A nanobody against a Pseudomonas prophage protein

Our target is a protein from the Pseudomonas prophage PssSM-03, or possibly one domain of it. The site we are looking at combines a loop near its N terminus with several neighboring helices.

Here is the target: MSRPFDMELFLAAVLTGSHSTRQRHLRQAKTIQAEIAKRWQRETPWAWQRKHLVWFLEHCLDESNEATRYYYLLTVRLLARRLEAPWAFTI

And here is the starting binder, a nanobody: EVQLVESGGGLVQPGRSLTLSCAASGFNSRAASMGWYRQAPGKQRELVAAIVPVFSFLADSVKGRFTISRDNAKNSIYLQMNSLRPEDTALYYCAAHEGPKFSDNYWGQGTQVTVSS

A model of the two together, with the target as the first chain:
């Protein structure tokens, strides 16, 4: 039984910028959530480790252009910030 | 068991104020994501406000009119709604998930706010 975690409630308070910028981050966070759940069966961000986010950045963006890949990096950093995790990421 | 109980809804005239309360039990709200959604008839549910340990969010449509706050001693959040408009008419839901645990999303039953002349 799927119980998707409410990413919007989780992340909204750390998002900044315009409405469209915040919505882009939220859409990307939901994509990250779905890919990690599919590969690792980790249904909530609270069950993630750094390796899950690194895996996403390294393996799930092959068809994305450079700007999109950079925006996903920013979204991953916002997710780590909300988790209060001291994780650093580069592309 | 987690419970969210909303109160404070009602029928008010445009321009007036209401305060919604959501009392949470069964979890530590200090780490939780908590917030208010609303749903008007025929509309999709939208997030109106959210609060986490350090930060808060208000939807653009309510900035300057609504505020969200948390009282950790009472394990409660509040939505102060000023300068109410007819388009604010909706069923308002408190929502939460616990921080470090595997998370079910939790919802209250909702409290109706009607803004009408």

Residues are numbered sequentially along each chain, without an antibody numbering scheme. The target offers nonpolar surface at Phe5, Leu9, Phe10, Ala12, Ala13 and Val14, along with charges at Asp6, Arg22 and Arg82. The nanobody meets it with all three CDR loops and part of its framework.

Every structure and outcome here is a computed prediction, untested by experiment. Each trial modifies the best design so far, which we will call the template.

Trial 1. We begin in the binder's CDR2 with Val54 to Asp. The valine has no steady contact with the target. Predicted affinity increases, and this variant becomes the template. The aspartate makes no steady contact either, although binder Leu47 now rests against target Leu9. A charged group may suit a position facing water, but the contacts do not really explain the gain.

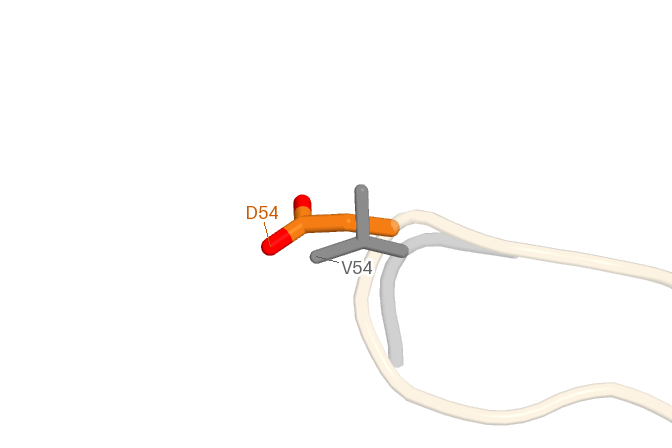
Val54 to Asp, with the old side chain gray and the new one orange; target residues, blue in close-ups, are too distant to appear here. The close-ups each come from a single predicted structure, whose polar contacts are dashed; a bond that most other predictions lack is treated as absent in the text.

Trial 2. Now we make four CDR3 substitutions: His97 to Gln, Pro100 to Ser, Ser103 to Ala and Asn105 to Thr. The histidine lies against target Phe5, Leu9 and Phe10 and hydrogen-bonds to the Asp6 backbone. The proline touches target Trp46, the serine touches Thr44, and the asparagine bonds to the backbone of Pro4 and Asp6. In the model, this set seems favorable to binding, so all four join Asp54 in the template. Gln97 sits against target Phe5, Asp6 and Leu9, Ala103 meets Phe5, and Ser100 only grazes the surface. Thr105 keeps the asparagine's bonds and adds a backbone-to-backbone bond with target Arg3, which binder Asp104 and Tyr106 now also touch. Threonine favors an extended backbone and may help align the chains, but we cannot credit any one substitution.

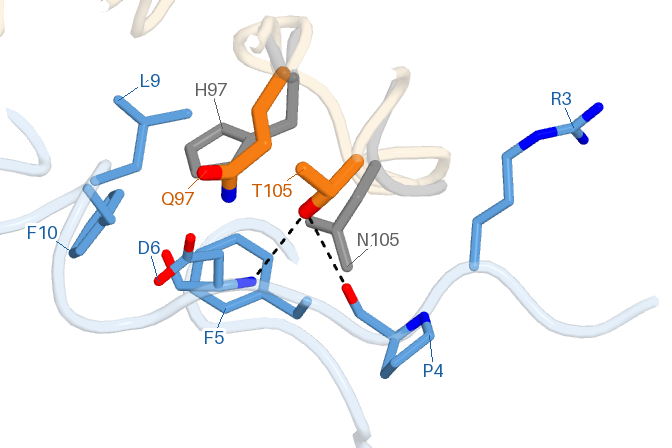
Asn105 to Thr and His97 to Gln, with target Arg3, Pro4, Phe5, Asp6, Leu9 and Phe10.

Trial 3. Next come Ala50 to Tyr in CDR2, and Gly99 to Phe, Ser100 to Trp and Thr105 to Glu in CDR3. The alanine brushes target Leu9, the glycine and serine brush Trp46, and the threonine bonds to the N-terminal loop. Once these changes are made, the binder is expected to grip far more loosely than the template does. It has no reliable modelled placement, so we cannot read new contacts. Three large rings replacing small residues may crowd the interface, and losing the threonine may add to the cost.

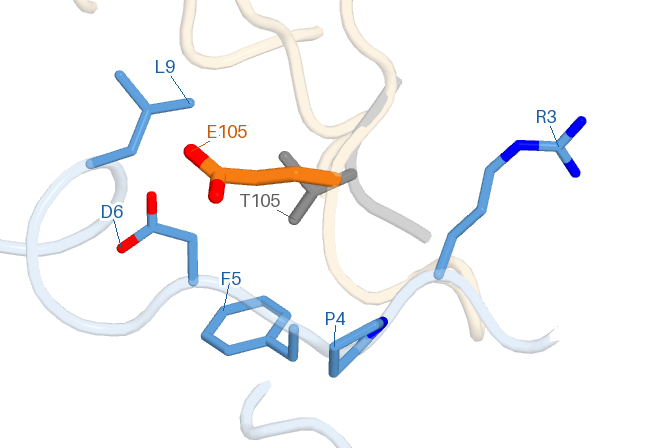
Thr105 to Glu, laid onto the template's pose, near target Arg3, Pro4, Phe5, Asp6 and Leu9.

Trial 4. Consider Tyr106 to Asp, in CDR3, where the tyrosine leans on target Arg3. Given this substitution, the binder is predicted to bind worse. You might expect a salt bridge with the arginine, but the aspartate finds no steady partner, and binder Thr105 loses its bond to target Pro4. A broad ring probably supports the arginine better than a short carboxylate can.

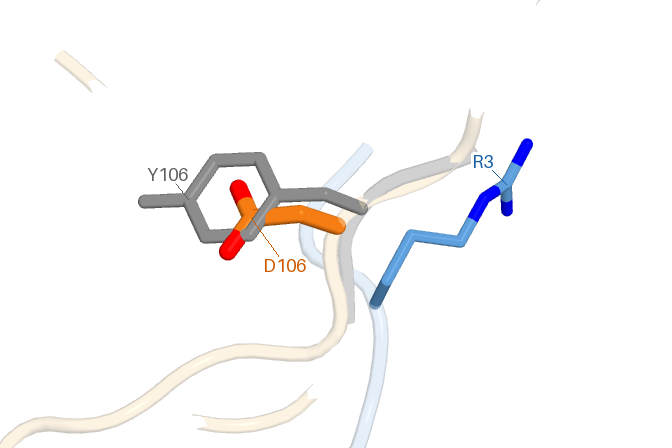
Tyr106 to Asp beside target Arg3.

Trial 5. We combine Val52 to Thr, Pro53 to Asp and Phe57 to Tyr in CDR2 with Gly99 to Lys. On the target, the valine contacts Ala13 and Arg82, the proline skims Arg82 and Glu84, the phenylalanine covers Ala12 and Ala13, and the glycine grazes Trp46. Computed affinity decreases relative to the template. Tyr57 keeps the ring's contacts, and Lys99 rests on target Trp46 and forms a salt bridge with Glu84. However, Thr52 hardly reaches its neighbors, Asp53 has no steady contact, and binder Ala31 lets go of target Trp46 and Arg82. Those losses may outweigh the new charge pair.

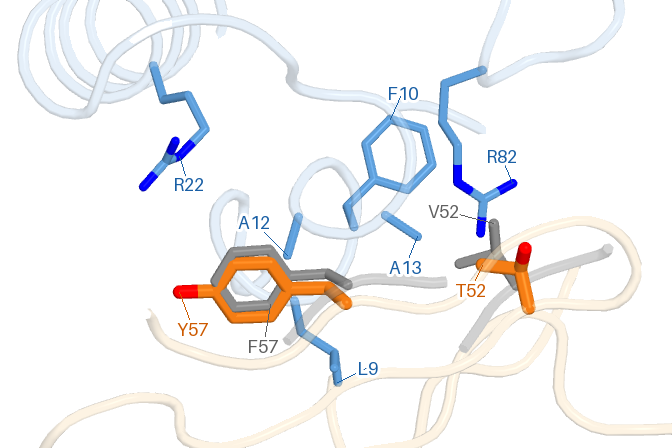
Phe57 to Tyr and Val52 to Thr, with target residues including Ala12, Ala13, Arg22 and Arg82.

Trial 6. Here we take Pro53 to Asp alone, replacing that light touch on target Arg82 and Glu84. Placed in the template, it appears unfavorable to predicted binding. The aspartate sits near the like charge of Glu84, while binder Phe55 loses target Arg81 and binder Phe57 loses Ala13. Repulsion may contribute, but that close approach is absent in the previous trial, so proline's role in shaping CDR2 may also matter.

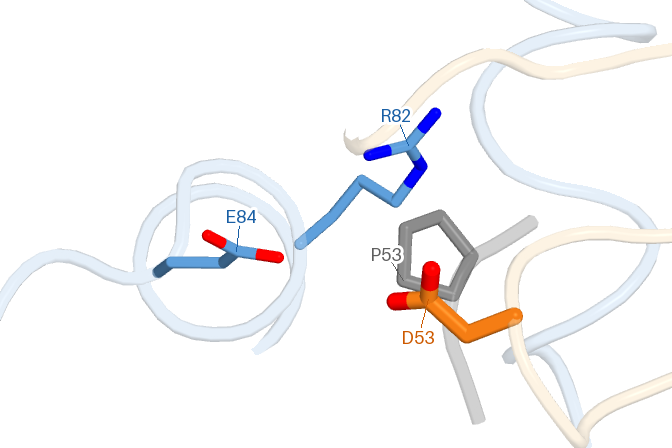
Pro53 to Asp, with target Arg82 and Glu84.

Trial 7. We move to CDR1 for Ser33 to Val. The serine nestles against target Leu9 and hydrogen-bonds to Arg82. With this change made, the modelled grip is far looser than the template's. Valine still touches Leu9 but has no hydroxyl for the bond, and binder Ala31 and Val52 lose hold of the same arginine. This suggests that one small polar side chain organizes several contacts around it.

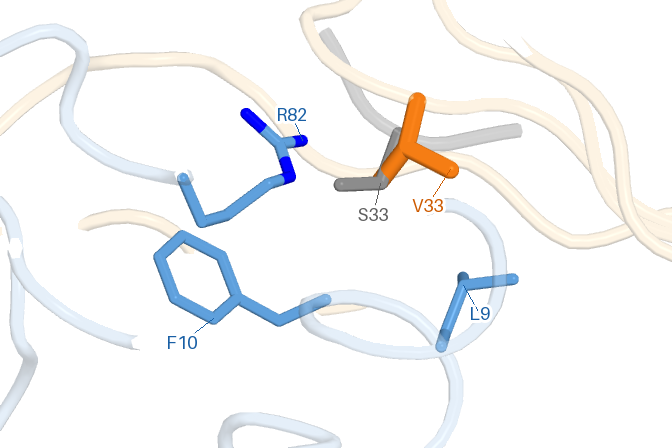
Ser33 to Val among target Leu9, Phe10 and Arg82.

Trial 8. Now we try Ser33 to Tyr, Ser56 to Ile, Gly99 to Ile and Thr105 to Trp. Binder Ser33 and Thr105 supply the hydrogen bonds we have met, while Ser56 and Gly99 lightly touch target Ala13 and Trp46, respectively. If the binder receives all four, the prediction is much worse binding. No dependable bound arrangement emerges. Bulky rings plausibly fit poorly at two compact bonding positions, though the effects cannot be separated.

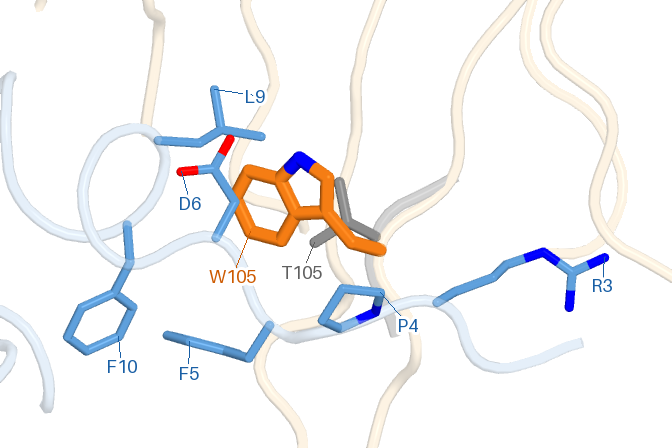
Thr105 to Trp, laid onto the template's pose, with target Arg3, Pro4, Phe5, Asp6, Leu9 and Phe10.

Trial 9. We return to the ring resting on target Arg3, with Tyr106 to Gln. Predicted affinity falls far below the template's. The glutamine only brushes target Met1 and Ser2. Binder Gln97 gains contact with target Phe10, but CDR1 loses contacts with Leu9, Trp46 and Arg82, and binder Arg45 comes near the like charge of target Arg3. Removing the ring may let the whole nanobody shift.

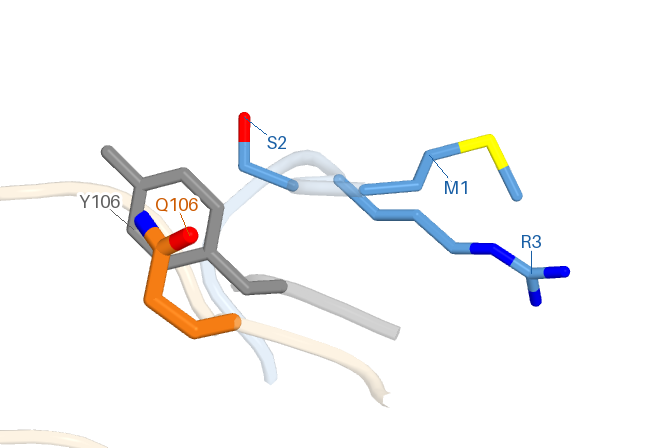
Tyr106 to Gln, with target Met1, Ser2 and Arg3.

Trial 10. What about Tyr106 to Phe, which removes only the hydroxyl from that same partner of target Arg3? By the computation, it seems unfavorable to binding. The ring now scarcely reaches Arg3, and binder Asp104 trades that arginine for target Ser2. With aspartate, glutamine and phenylalanine all falling short, the position probably uses both ring and hydroxyl.

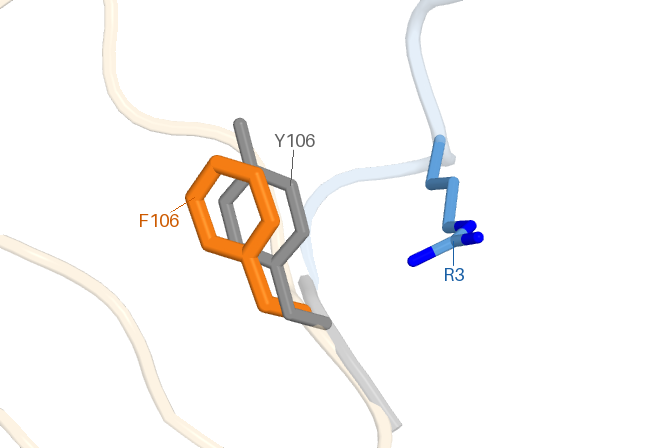
Tyr106 to Phe beside target Arg3.

Trial 11. Nearby we make Ala103 to Met, where the alanine sits against target Phe5. Once it is in, the binder is predicted to hold on far more weakly than the template. The methionine lies against target Glu43 and Thr44 instead. The space beside Phe5 may admit only a small side chain.

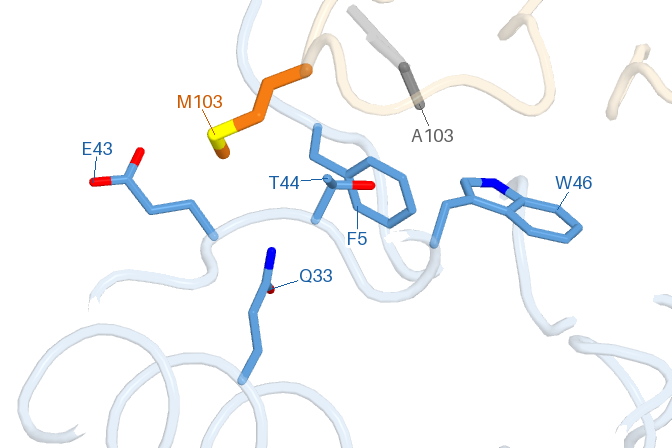
Ala103 to Met, with target Phe5, Gln33, Glu43, Thr44 and Trp46.

Trial 12. This set is Ser33 to Arg, Val52 to Ile, Phe57 to Tyr and Asp104 to Gly. Between them, the first three original residues contact target Leu9, Ala12, Ala13 and Arg82, and the aspartate touches Arg3. Given these substitutions, the binder is expected to bind far worse. Its position is too uncertain to assign contacts. A long positive side chain facing target Arg82 is a reasonable suspect, but it is not tested alone.

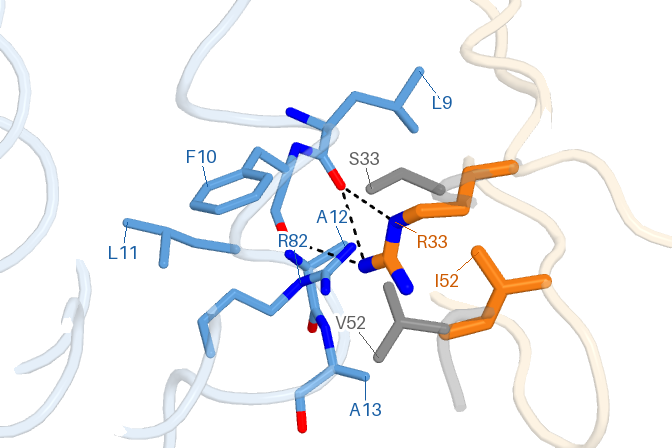
Ser33 to Arg and Val52 to Ile, with target Leu9 through Ala13 and Arg82.

Trial 13. We make Ala31 to Val and Ala32 to Arg in CDR1, plus Phe57 to His and Glu98 to Gln. Ala31 touches target Trp46 and bonds through its backbone to Arg82, which Ala32 grazes. The phenylalanine covers target Ala12 and Ala13, and the glutamate skims Trp46. Modelled affinity decreases against the template. Val31 disengages and Arg32 takes over its contacts, pairing with target Glu84 but also approaching the positive Arg82. His57 and Gln98 keep their predecessors' partners, while binder Tyr106 loses target Arg3. Rearranging CDR1 may carry a cost across the interface.

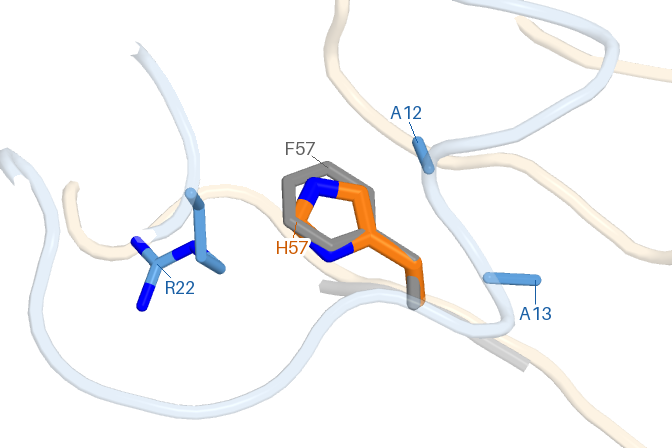
Phe57 to His, with target Ala12, Ala13 and Arg22.

Trial 14. Next is Gly35 to Ile, at a CDR1 position just within reach of target Leu9. In the template, it seems strongly unfavorable to predicted binding. The model cannot place this variant with confidence. The glycine probably leaves room for the leucine, room that a branched side chain would fill.

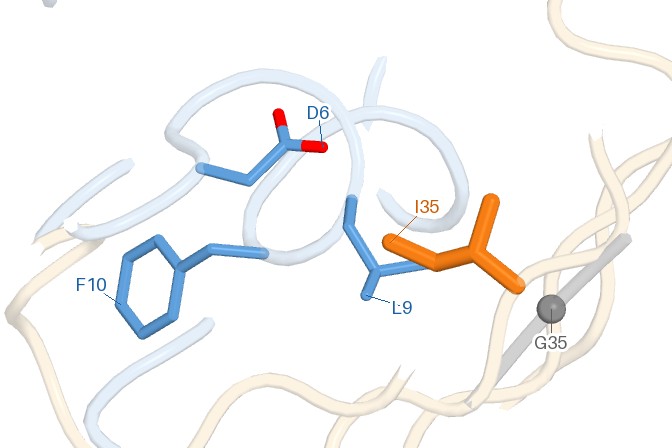
Gly35 to Ile, laid onto the template's pose, with target Asp6, Leu9 and Phe10.

Trial 15. We combine Ser33 to Tyr, Pro53 to Val, Ala103 to Met and Thr105 to Tyr. The serine and proline lie by target Arg82, and the alanine and threonine engage the N-terminal loop. After these changes, the computed grip is far looser than the template's. There is no trustworthy complex to inspect. Met103 is already costly alone, and the two tyrosines may add crowding.

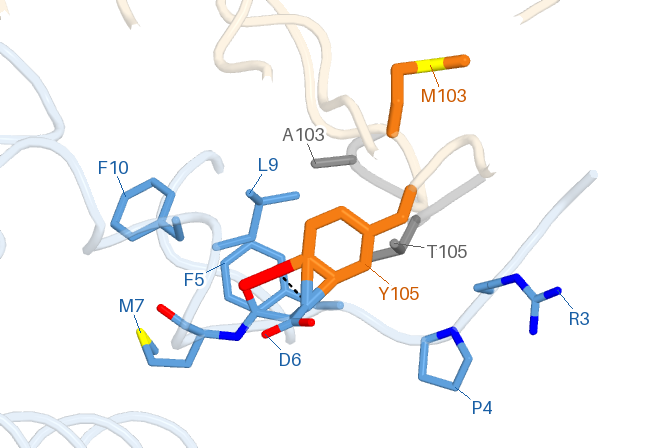
Thr105 to Tyr and Ala103 to Met, with target Arg3 through Met7, Leu9 and Phe10.

Trial 16. Here we have Ala31 to Ile, Ala32 to Asp, Val52 to Thr and Pro53 to Asp. All four original residues border target Arg82, with Ala31 also on Trp46 and Val52 on Ala13. If the binder carries this set, it is predicted to bind worse. Asp32 forms a salt bridge with target Arg82 and touches Trp46, but Ile31 and Asp53 have no steady partners, and Thr52 makes only glancing contact. Again, a new charge pair apparently fails to repay lost packing.

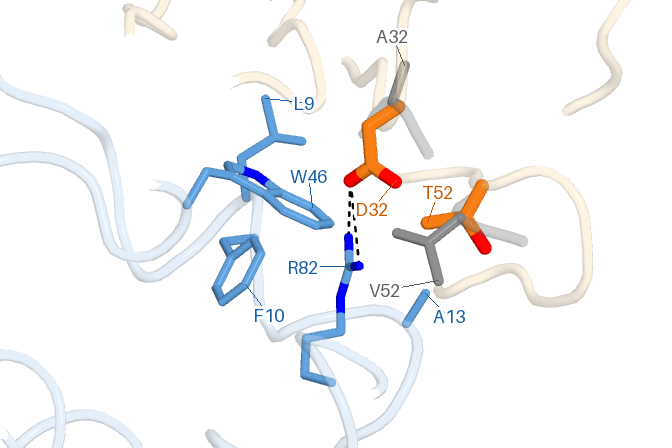
Val52 to Thr and Ala32 to Asp, with target Leu9, Phe10, Ala13, Trp46 and Arg82.

The best design overall is therefore the template from trial 2, carrying Val54 to Asp, His97 to Gln, Pro100 to Ser, Ser103 to Ala and Asn105 to Thr. It is predicted to bind far better than the start, with a confidently modelled interface.

Here is its sequence: EVQLVESGGGLVQPGRSLTLSCAASGFNSRAASMGWYRQAPGKQRELVAAIVPDFSFLADSVKGRFTISRDNAKNSIYLQMNSLRPEDTALYYCAAQEGSKFADTYWGQGTQVTVSS

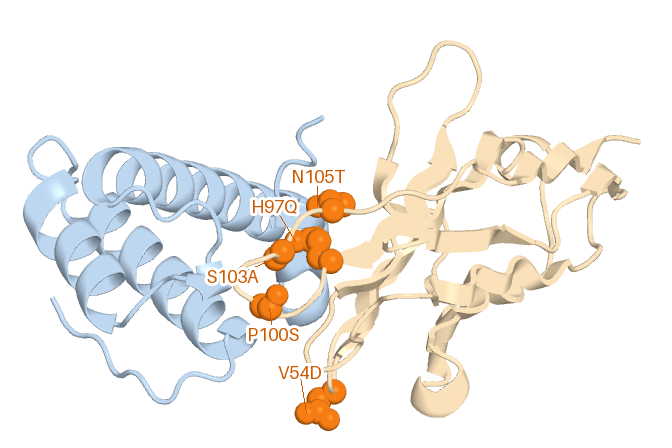
The whole final complex, with the target pale blue, the binder pale orange and the side chains that differ from the start as orange spheres.

So what does this target want? The predictions favor a CDR3 that follows the target's N-terminal loop: Gln97 and a small Ala103 against target Phe5, Thr105 bonding to the backbone, and Asp104 and Tyr106 against target Arg3. In CDR1, they favor small residues, with Ala31 at target Trp46, the Ser33 hydroxyl at Arg82 and Gly35 beside Leu9. In CDR2, they favor keeping Val52 and Pro53, while the rings of Phe55 and Phe57 cover the nonpolar patch around target Ala13. Aspartate is preferred to valine at binder position 54. From the framework, Tyr37 bonds to target Asp6 and Asp60 pairs with target Arg22, though neither is varied here.

The predictions argue against adding bulk at binder positions 33, 35 and 103, and probably at 105, where large residues appear only in combinations. They also argue against replacing Tyr106, or giving up close packing around target Arg82 in exchange for a salt bridge.